# Side-chain swaps in a minibinder for an E. coli fimbrial chaperone

The target is a fimbrial biogenesis chaperone from Escherichia coli.

Target sequence: MSIALIIKASPLVWIRRFLWIAHTVMNNTMKCLYGLLTLVASISSFSLFAASLQVTPVNLFFEKNENAKAVYLSNSGPHDVRAQLRLYLWEQENGKDVLTDARDLVASPPMTQIPPGKTQMVRMLMVQPPPGSRERSWRLIVDELPPAIDSTASSDNHVNFLLRYSVPVFAGGDTSHKR

Starting binder: DDYLILTIIVIIITKNGKPYTLEFEYTPSSDENSFDVSKITVEVIREGDTLFVTVTDPNGNTQEREVKIDD

This is the structural model for those sequences.
């Protein structure tokens, strides 16, 4: 009985079996890598930068003889930005902020659309100065409005990123710094 | 006293058009005169029917919210 004939064929059979096993293992490894890559892609975060609206300055101080100041809204993004402005008297009661309608200070315009790369000036007018030398405080709320979107056909879990600014505004008192 | 409170509104619109709104706050330091909004990052990770929304401010601080989405 010839065991030698089996030995002659064994190296080629083993090489083909190793190549087949290696190919199978590589295919399974590629499937595991694809599964891992798919899992990583499904966990992958996507960052949405819709923050194109900039407000300057980020705080305002009216001097005793000042009746008007400007706030600038800038659009640094690639799309039109719509902004709404609201002005509130800012008071504190028992350590809590209280916002009420402002009657002695107005901001104009109350709403604007700013094309890409453009700047809108907002005028703040002291219609009636606060009596005496007491300090008064306001909040200028600048809201970025969402775009008017007609894309309901393909809207699956998309995210819009919008900003709101609350700009502190002061008048009265001694405010000799950073004006 | 001299600071800007930044409110970030994230609007998520699902397949059935139901909106979800999340609000985040950032307060600039007292010596900031202007604010670079391009330094705010909003990341959304979906896991099943839950969205994990992470907002990173310019200082690297993060705020996280979860939203359950119904189909």
């Amino acid at each position: 009985m010839s065991i030698a004939l089996i030995i002659k064929a064994s190296p080629l059979v083993w090489i083909r079996r190793f190549l087949w096993i290696a190919h199978t293992v590589m295919n399974n490894t590629m499937k595991c890598l694809y599964g891992l890559l798919t899992l990583v892609a499904s966990i992958s975060s996507f960052s949405l930068f819709a923050a194109s609206l900039q407000v300057t300055p980020v705080n305002l101080f009216f001097e005793k003889n000042e009746n008007a100041k400007a706030v600038y809204l800038s659009n640094s993004g690639p799309h039109d930005v719509r902004a709404q402005l609201r002005l509130y008297l800012w008071e504190q009661e028992n350590g809590k902020d209280v916002l009420t309608d402002a009657r002695d200070l107005v901001a104009s315009p109350p709403m604007t659309q700013i094309p890409p790369g453009k700047t809108q000036m907002v005028r703040m007018l002291m219609v009636q100065p606060p009596p005496g030398s007491r300090e008064r405080s306001w909040r200028l709320i600048v809201d970025e409005l969402p775009p008017a979107i007609d894309s309901t056909a393909s809207s699956d879990n998309h995210v819009n990123f919008l900003l709101r600014y609350s700009v502190p505004v002061f008048a009265g008192g001694d405010t000799s710094h950073k004006r | 006293d001299d600071y800007l409170i930044l409110t970030i509104i994230v609007i998520i619109i699902t397949k059935n058009g139901k909106p979800y709104t999340l609000e985040f706050e950032y307060t600039p330091s007292s010596d900031e005169n202007s604010f670079d909004v391009s330094k705010i990052t909003v990341e959304v990770i979906r896991e099943g029917d839950t969205l994990f929304v992470t907002v990173t401010d310019p200082n690297g601080n993060t705020q996280e919210r979860e939203v359950k989405i119904d189909d």

None of these binders has been made or assayed, so every structure and binding effect is a computed prediction.

1. The first mutant is L6A/E43D. In the binder's first strand, Leu6 grazes target Arg164 and Tyr165, while third-strand Glu43 brushes target Phe46 and Ser47. Predicted affinity is about the same, so the starting design remains the current lead. The pose shifts, leaving Ala6 near target Arg139, Ser166 and Pro168, and Asp43 beside the same neighbors. Neither original side chain seems to contribute much yet.

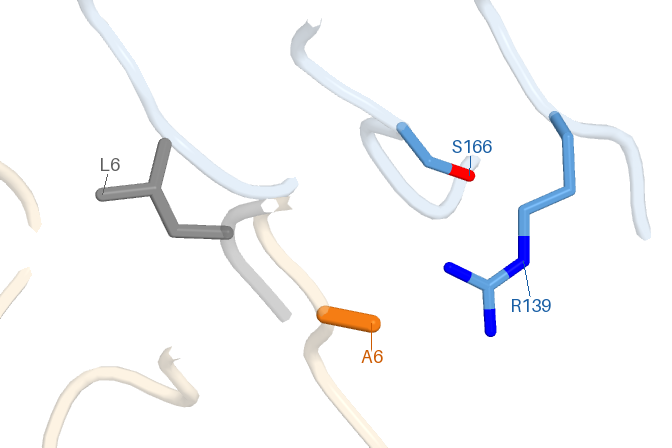
L6A near target Arg139 and Ser166, with the old side chain gray, the new one orange and target residues blue. In every panel, a dashed line is a polar contact in that particular model; a bond that most other predictions lack is treated as absent in the text.

2. D1K/K15Q/F35K changes three binder loop residues. Asp1 has no lasting contact, Lys15 skims target Ser155, Asp156 and Asn157, and Phe35 skims target Gln54, Val58 and Tyr165. The mutant ranks far lower, with no reliable placement on the target. A charge near Val58 and Tyr165 may be costly, but the swaps cannot be separated.

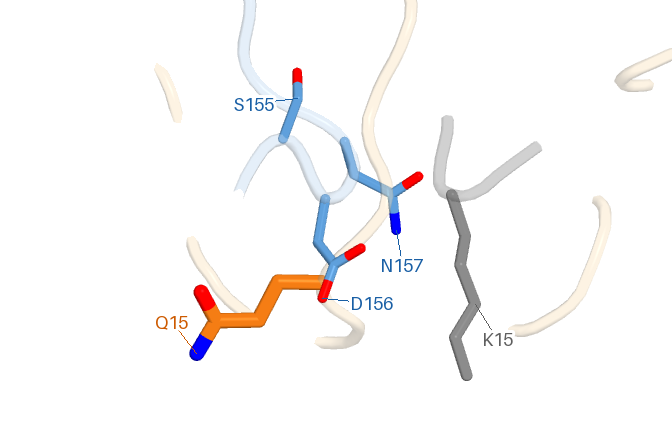
K15Q beside target Ser155, Asp156 and Asn157.

3. In D2Y/R46T, binder Asp2 starts at the edge of target Phe170, and binder Arg46 at the edge of target Asn157. The ranking hardly moves. Tyr2 only brushes target Trp90 and Phe170, and Thr46 makes no consistent contact, so both positions look peripheral.

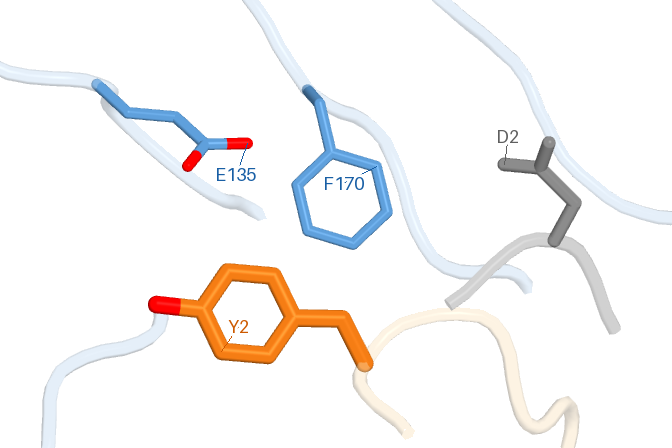
D2Y with target Glu135 and Phe170.

4. Next comes L6K/T14E/V42T. Binder Leu6 lightly touches target Arg164 and Tyr165, Thr14 lightly touches target Ser155 and Asn157, and Val42 rests against target Phe161. The predicted effect is strongly negative, and no convincing pose emerges. Making two greasy side chains polar could be responsible, though Glu14 may share the blame.

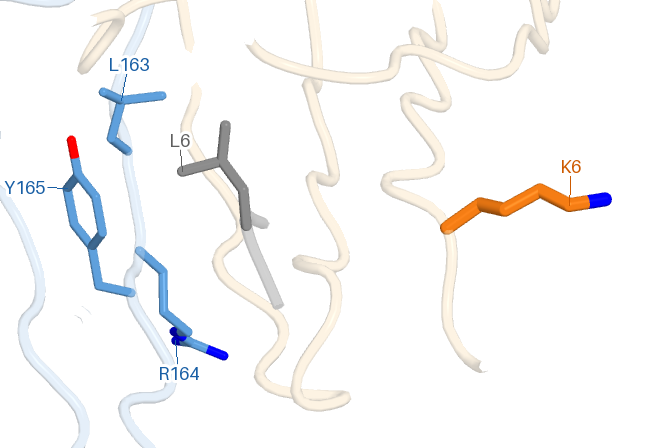
L6K beside target Leu163, Arg164 and Tyr165.

5. I5R/T7W/E43L replaces three loosely engaged binder residues: Ile5 by target Arg139, Tyr165 and Ser166, Thr7 by target Leu163 and Arg164, and Glu43 by target Phe46 and Ser47. It ranks level with the current lead, which stays. In a shifted pose, Trp7 lies against target Val58 and Tyr165, Leu43 meets target Ile21, and Arg5 grazes target Val58, Asn59 and Pro168. Extra packing does not guarantee a gain.

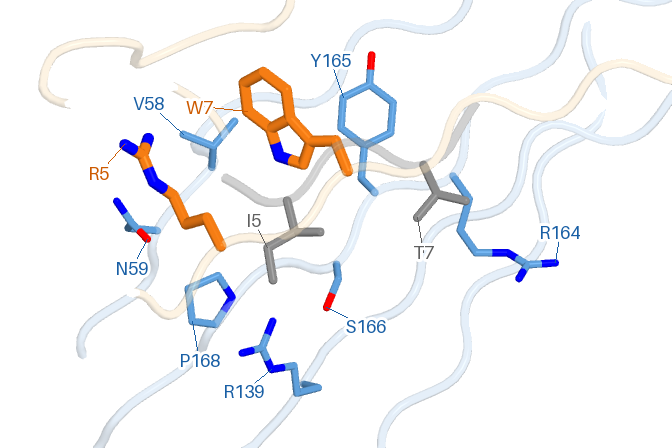
I5R and T7W among target Val58, Asn59, Arg139, Arg164, Tyr165, Ser166 and Pro168.

6. V42I/V44G alters the binder's third strand, where Val42 leans on target Phe161 and Val44 brushes target Ser45, Phe46 and Val159. The pair is predicted to weaken binding sharply, and the complex has no trustworthy pose. Glycine removes a nonpolar side chain and tends to destabilize strands, making it a plausible but unproven culprit.

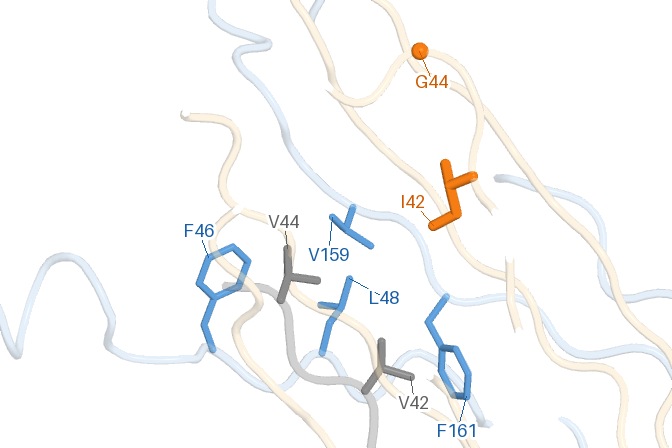
V42I and V44G near target Phe46, Leu48, Val159 and Phe161.

7. With V10E/V37L, the old residues are binder Val10, just reaching target Asn160 and Phe161, and loop residue Val37, nestled against target Ala51, Gln54 and Leu163. Predicted affinity is lower, and the binder's placement becomes uncertain. A carboxylate may suit the Phe161 surface poorly, or leucine may be the wrong shape for the loop.

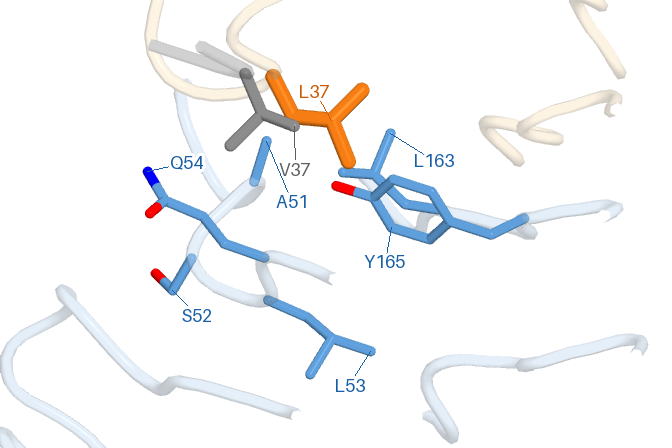
V37L by target Ala51, Ser52, Leu53, Gln54, Leu163 and Tyr165.

8. Y3F/T7I changes binder Tyr3, which grazes target Pro168, and Thr7, which grazes target Leu163 and Arg164. The modelled interface improves, making this the current lead. Phe3 settles on target Phe170 and Ile7 on target Tyr165, while binder Val37 gains a backbone hydrogen bond to target Gln54. Both swaps remove a hydroxyl, which probably helps against aromatic rings.

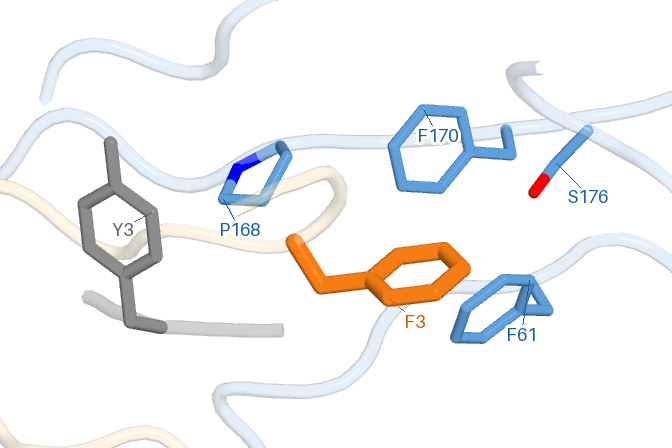
Y3F with target Phe61, Pro168, Phe170 and Ser176.

9. The next mutant is V10L/R46Y. Binder Val10 now packs and pairs backbones with target Leu162, and binder Arg46 skims target Ser42, Ile43 and Ser44. Predicted binding is essentially unchanged. Leu10 keeps valine's contacts. Tyr46 pairs with target Ser45, packs against it and Phe46, and hydrogen-bonds to Ser47. Binder Val37 also gains target Leu53, but binder Ile45 loses target Phe46, perhaps offsetting the gains.

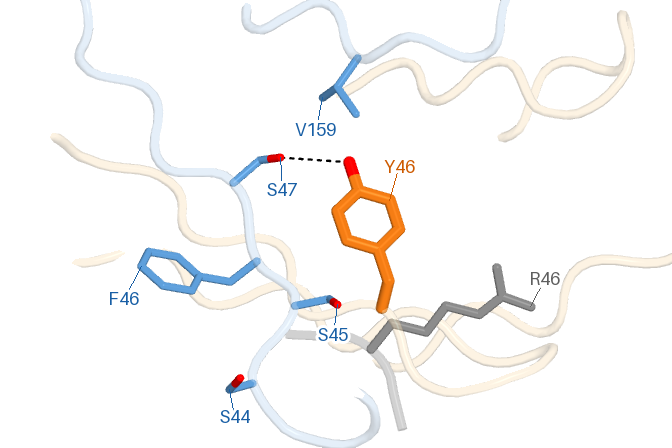
R46Y beside target Ser44, Ser45, Phe46, Ser47 and Val159.

10. L6T/T14L targets two first-strand binder residues with backbone hydrogen bonds: Leu6 to target Ser166, and Thr14 to target His158, which it also packs against. The predicted effect is neutral, and the lead is kept. All these contacts survive, as might be expected when they depend mostly on the main chain.

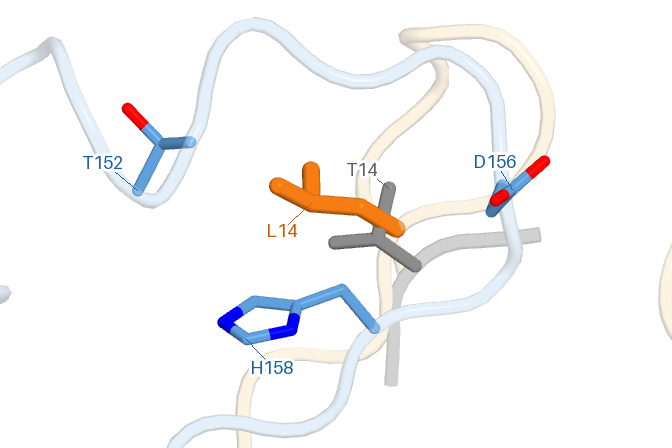
T14L near target Thr152, Asp156 and His158.

11. In I7Q/V37I, binder Ile7 starts on target Tyr165, while Val37 hydrogen-bonds to target Gln54 and packs against Gln54 and Leu163. This mutant ranks higher and takes over as the current lead. The pose shifts: Gln7 pairs and packs with target Arg164, and Ile37 covers target Ala51 through Gln54. Binder Asp2 replaces Phe3 on target Phe170, Phe3 takes over Leu4's backbone bond to target Arg139, and Leu4 replaces Ile5 on target Val58. The first strand appears to slide by one residue, possibly into a better fit.

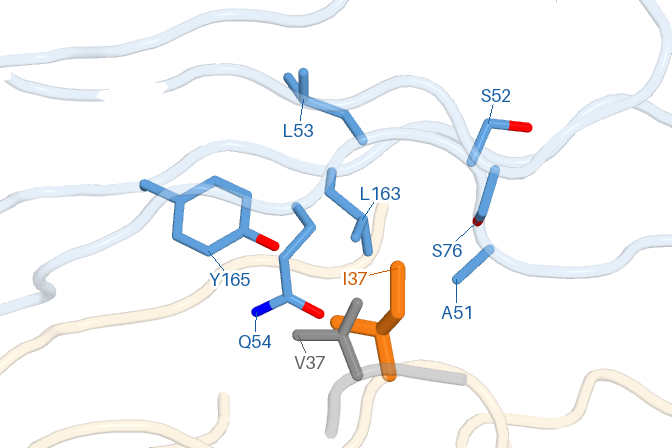
V37I among target Ala51, Ser52, Leu53, Gln54, Ser76, Leu163 and Tyr165.

12. L6F/F35V/I45V follows. Binder Leu6 now lies on target Leu163 and Tyr165, Phe35 contacts Tyr165 and bonds through its backbone to target Gln54, and Ile45 grazes target Ser45. The swaps are predicted to strengthen binding, and all three carry forward. Phe6 and Val35 retain their predecessors' contacts, Val45 stays marginal, and binder Ile11 gains packing on target Leu162. Trading bulk between positions 35 and 6 may fill the space around Tyr165 better.

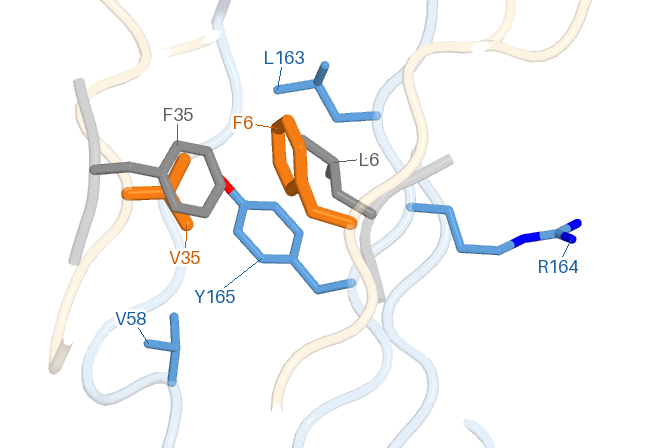
L6F and F35V around target Val58, Leu163, Arg164 and Tyr165.

13. I11E/N33T changes binder Ile11, which pairs with target Asn160 and packs on target Leu162, and Asn33, which pairs with target Val58. The mutant ranks alongside the current lead without replacing it. Both backbone bonds persist, and Glu11 trades the packing for another hydrogen bond to Asn160, apparently an even exchange. Binder Val42 and Val44 also pair with target Phe49 and Ser47, respectively.

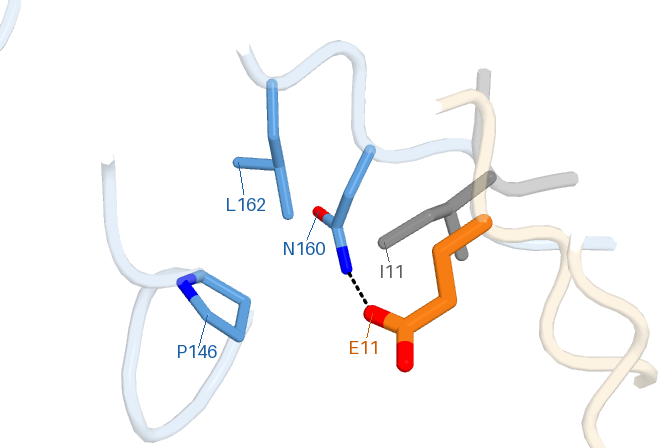
I11E with target Pro146, Asn160 and Leu162.

14. F6E/I11N removes binder Phe6 from target Leu163 and Tyr165, and Ile11 from target Leu162. The modelled interface deteriorates badly. Glu6 holds only Tyr165, and Asn11 keeps only its backbone bond to target Asn160. Binder Val44 loses target Val159 but pairs with target Ser47, and binder Asp71 bonds to target Asn157. Since position 11 has just tolerated a polar residue, the charge on the greasy patch at position 6 is the likelier cause.

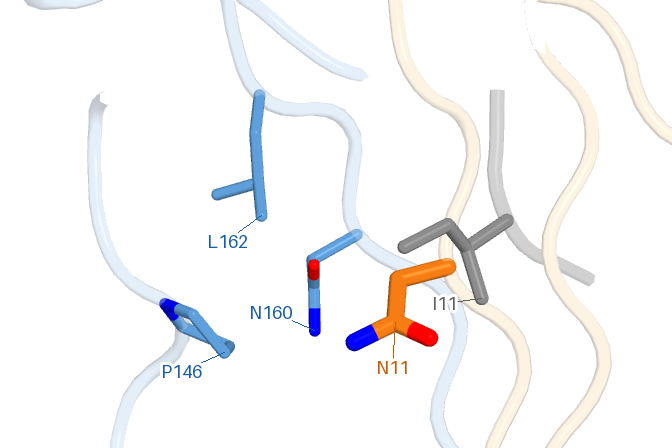
I11N with target Pro146, Asn160 and Leu162.

15. In L4N/E43F, binder Leu4 begins tucked against target Val58, Tyr165 and Val167, and Glu43 brushes target Phe46. Predicted affinity is much lower. Asn4 gives up that nonpolar cluster for a hydrogen bond to target Asn59, while Phe43 packs on target Phe46 and Leu48. The lost leucine contacts probably outweigh both additions.

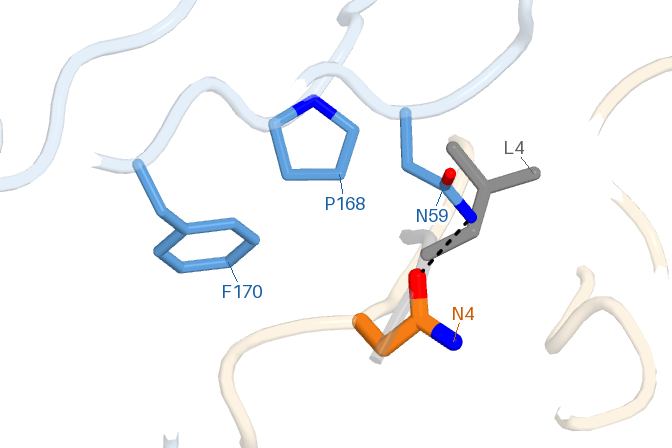
L4N near target Asn59, Pro168 and Phe170.

16. Q7I/I11E revisits binder Gln7, on target Arg164, and Ile11, on target Asn160 and Leu162. The ranking is about the same, so the lead stands. Ile7 reproduces glutamine's contacts, and Glu11 again trades Leu162 for a bond to Asn160. Binder Val42 and Glu43 gain target Phe49 and Leu48, respectively, while binder Ile12 loses target Val159. Glutamine seems dispensable, hinting that V37I mattered more in mutant 11.

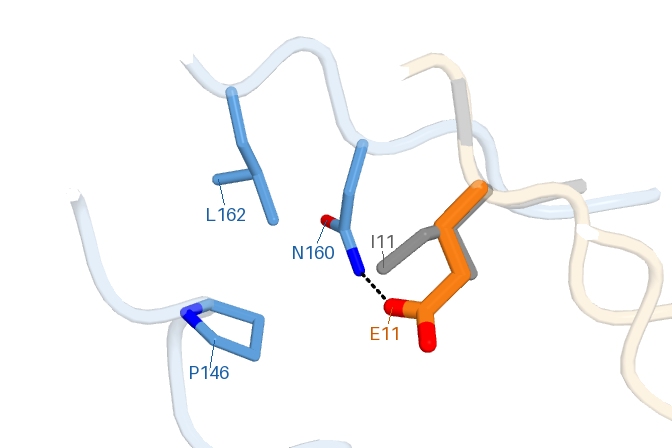
I11E beside target Pro146, Asn160 and Leu162.

17. F6Y/V42F/V45I changes binder Phe6, on target Leu163 and Tyr165, Val42, on target Phe161, and Val45, loosely by target Ser44 and Ser45. It ranks much lower, and the pose moves. Phe42 spreads across target Phe49, Val159 and Phe161, but Tyr6 merely grazes target Arg139 and Ser166, and Ile45 loses touch. Either the added hydroxyl or the bulk at 42 could be displacing the binder.

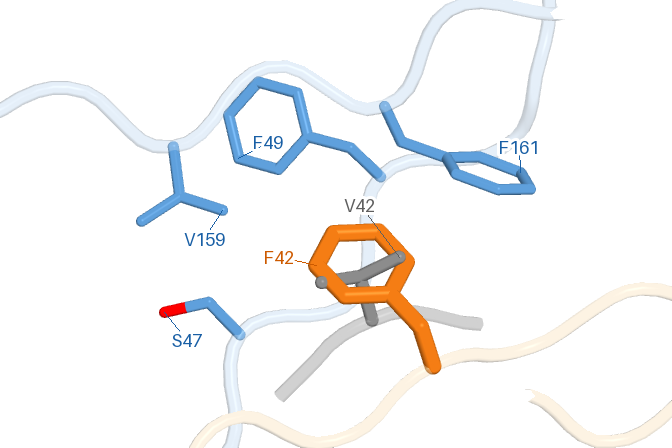
V42F among target Ser47, Phe49, Val159 and Phe161.

Mutant 12 is the best overall. It carries Y3F/L6F/T7Q/F35V/V37I/I45V relative to the start, ranks far higher, and has a confidently predicted interface.

Final binder: DDFLIFQIIVIIITKNGKPYTLEFEYTPSSDENSVDISKITVEVVREGDTLFVTVTDPNGNTQEREVKIDD

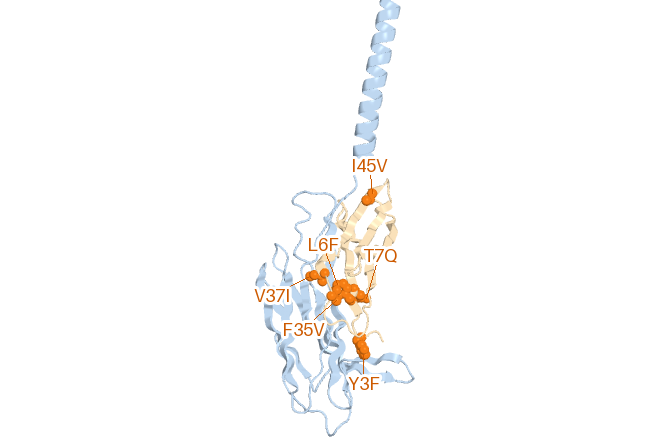
The final complex, with the target pale blue, the binder pale orange and side chains that differ from the start as orange spheres.

The predictions favor a binder that lays a strand along target His158 to Ser166, pairing backbones through binder positions 5, 7, 9, 11 and 13. Among these, position 7 accepts glutamine or isoleucine, and position 11 isoleucine or glutamate.

The side chains in between are best kept nonpolar: binder Leu4 on target Val58, Tyr165 and Val167, Phe6 on target Leu163 and Tyr165, Ile8 on target Phe161, and Ile12 on target Val159. Compact, branched binder residues complete the modelled interface, with Val35 on target Tyr165, Ile37 on target Ala51, Ser52 and Gln54, Ile40 and Val42 on target Phe161, and Val44 on target Val159.

The predictions argue against asparagine at binder position 4, a charge or tyrosine at 6, lysine at 35, replacing Val42, and glycine at 44, although each was tried only alongside other swaps. Extra contacts from positions 43 and 46 bring no evident predicted gain.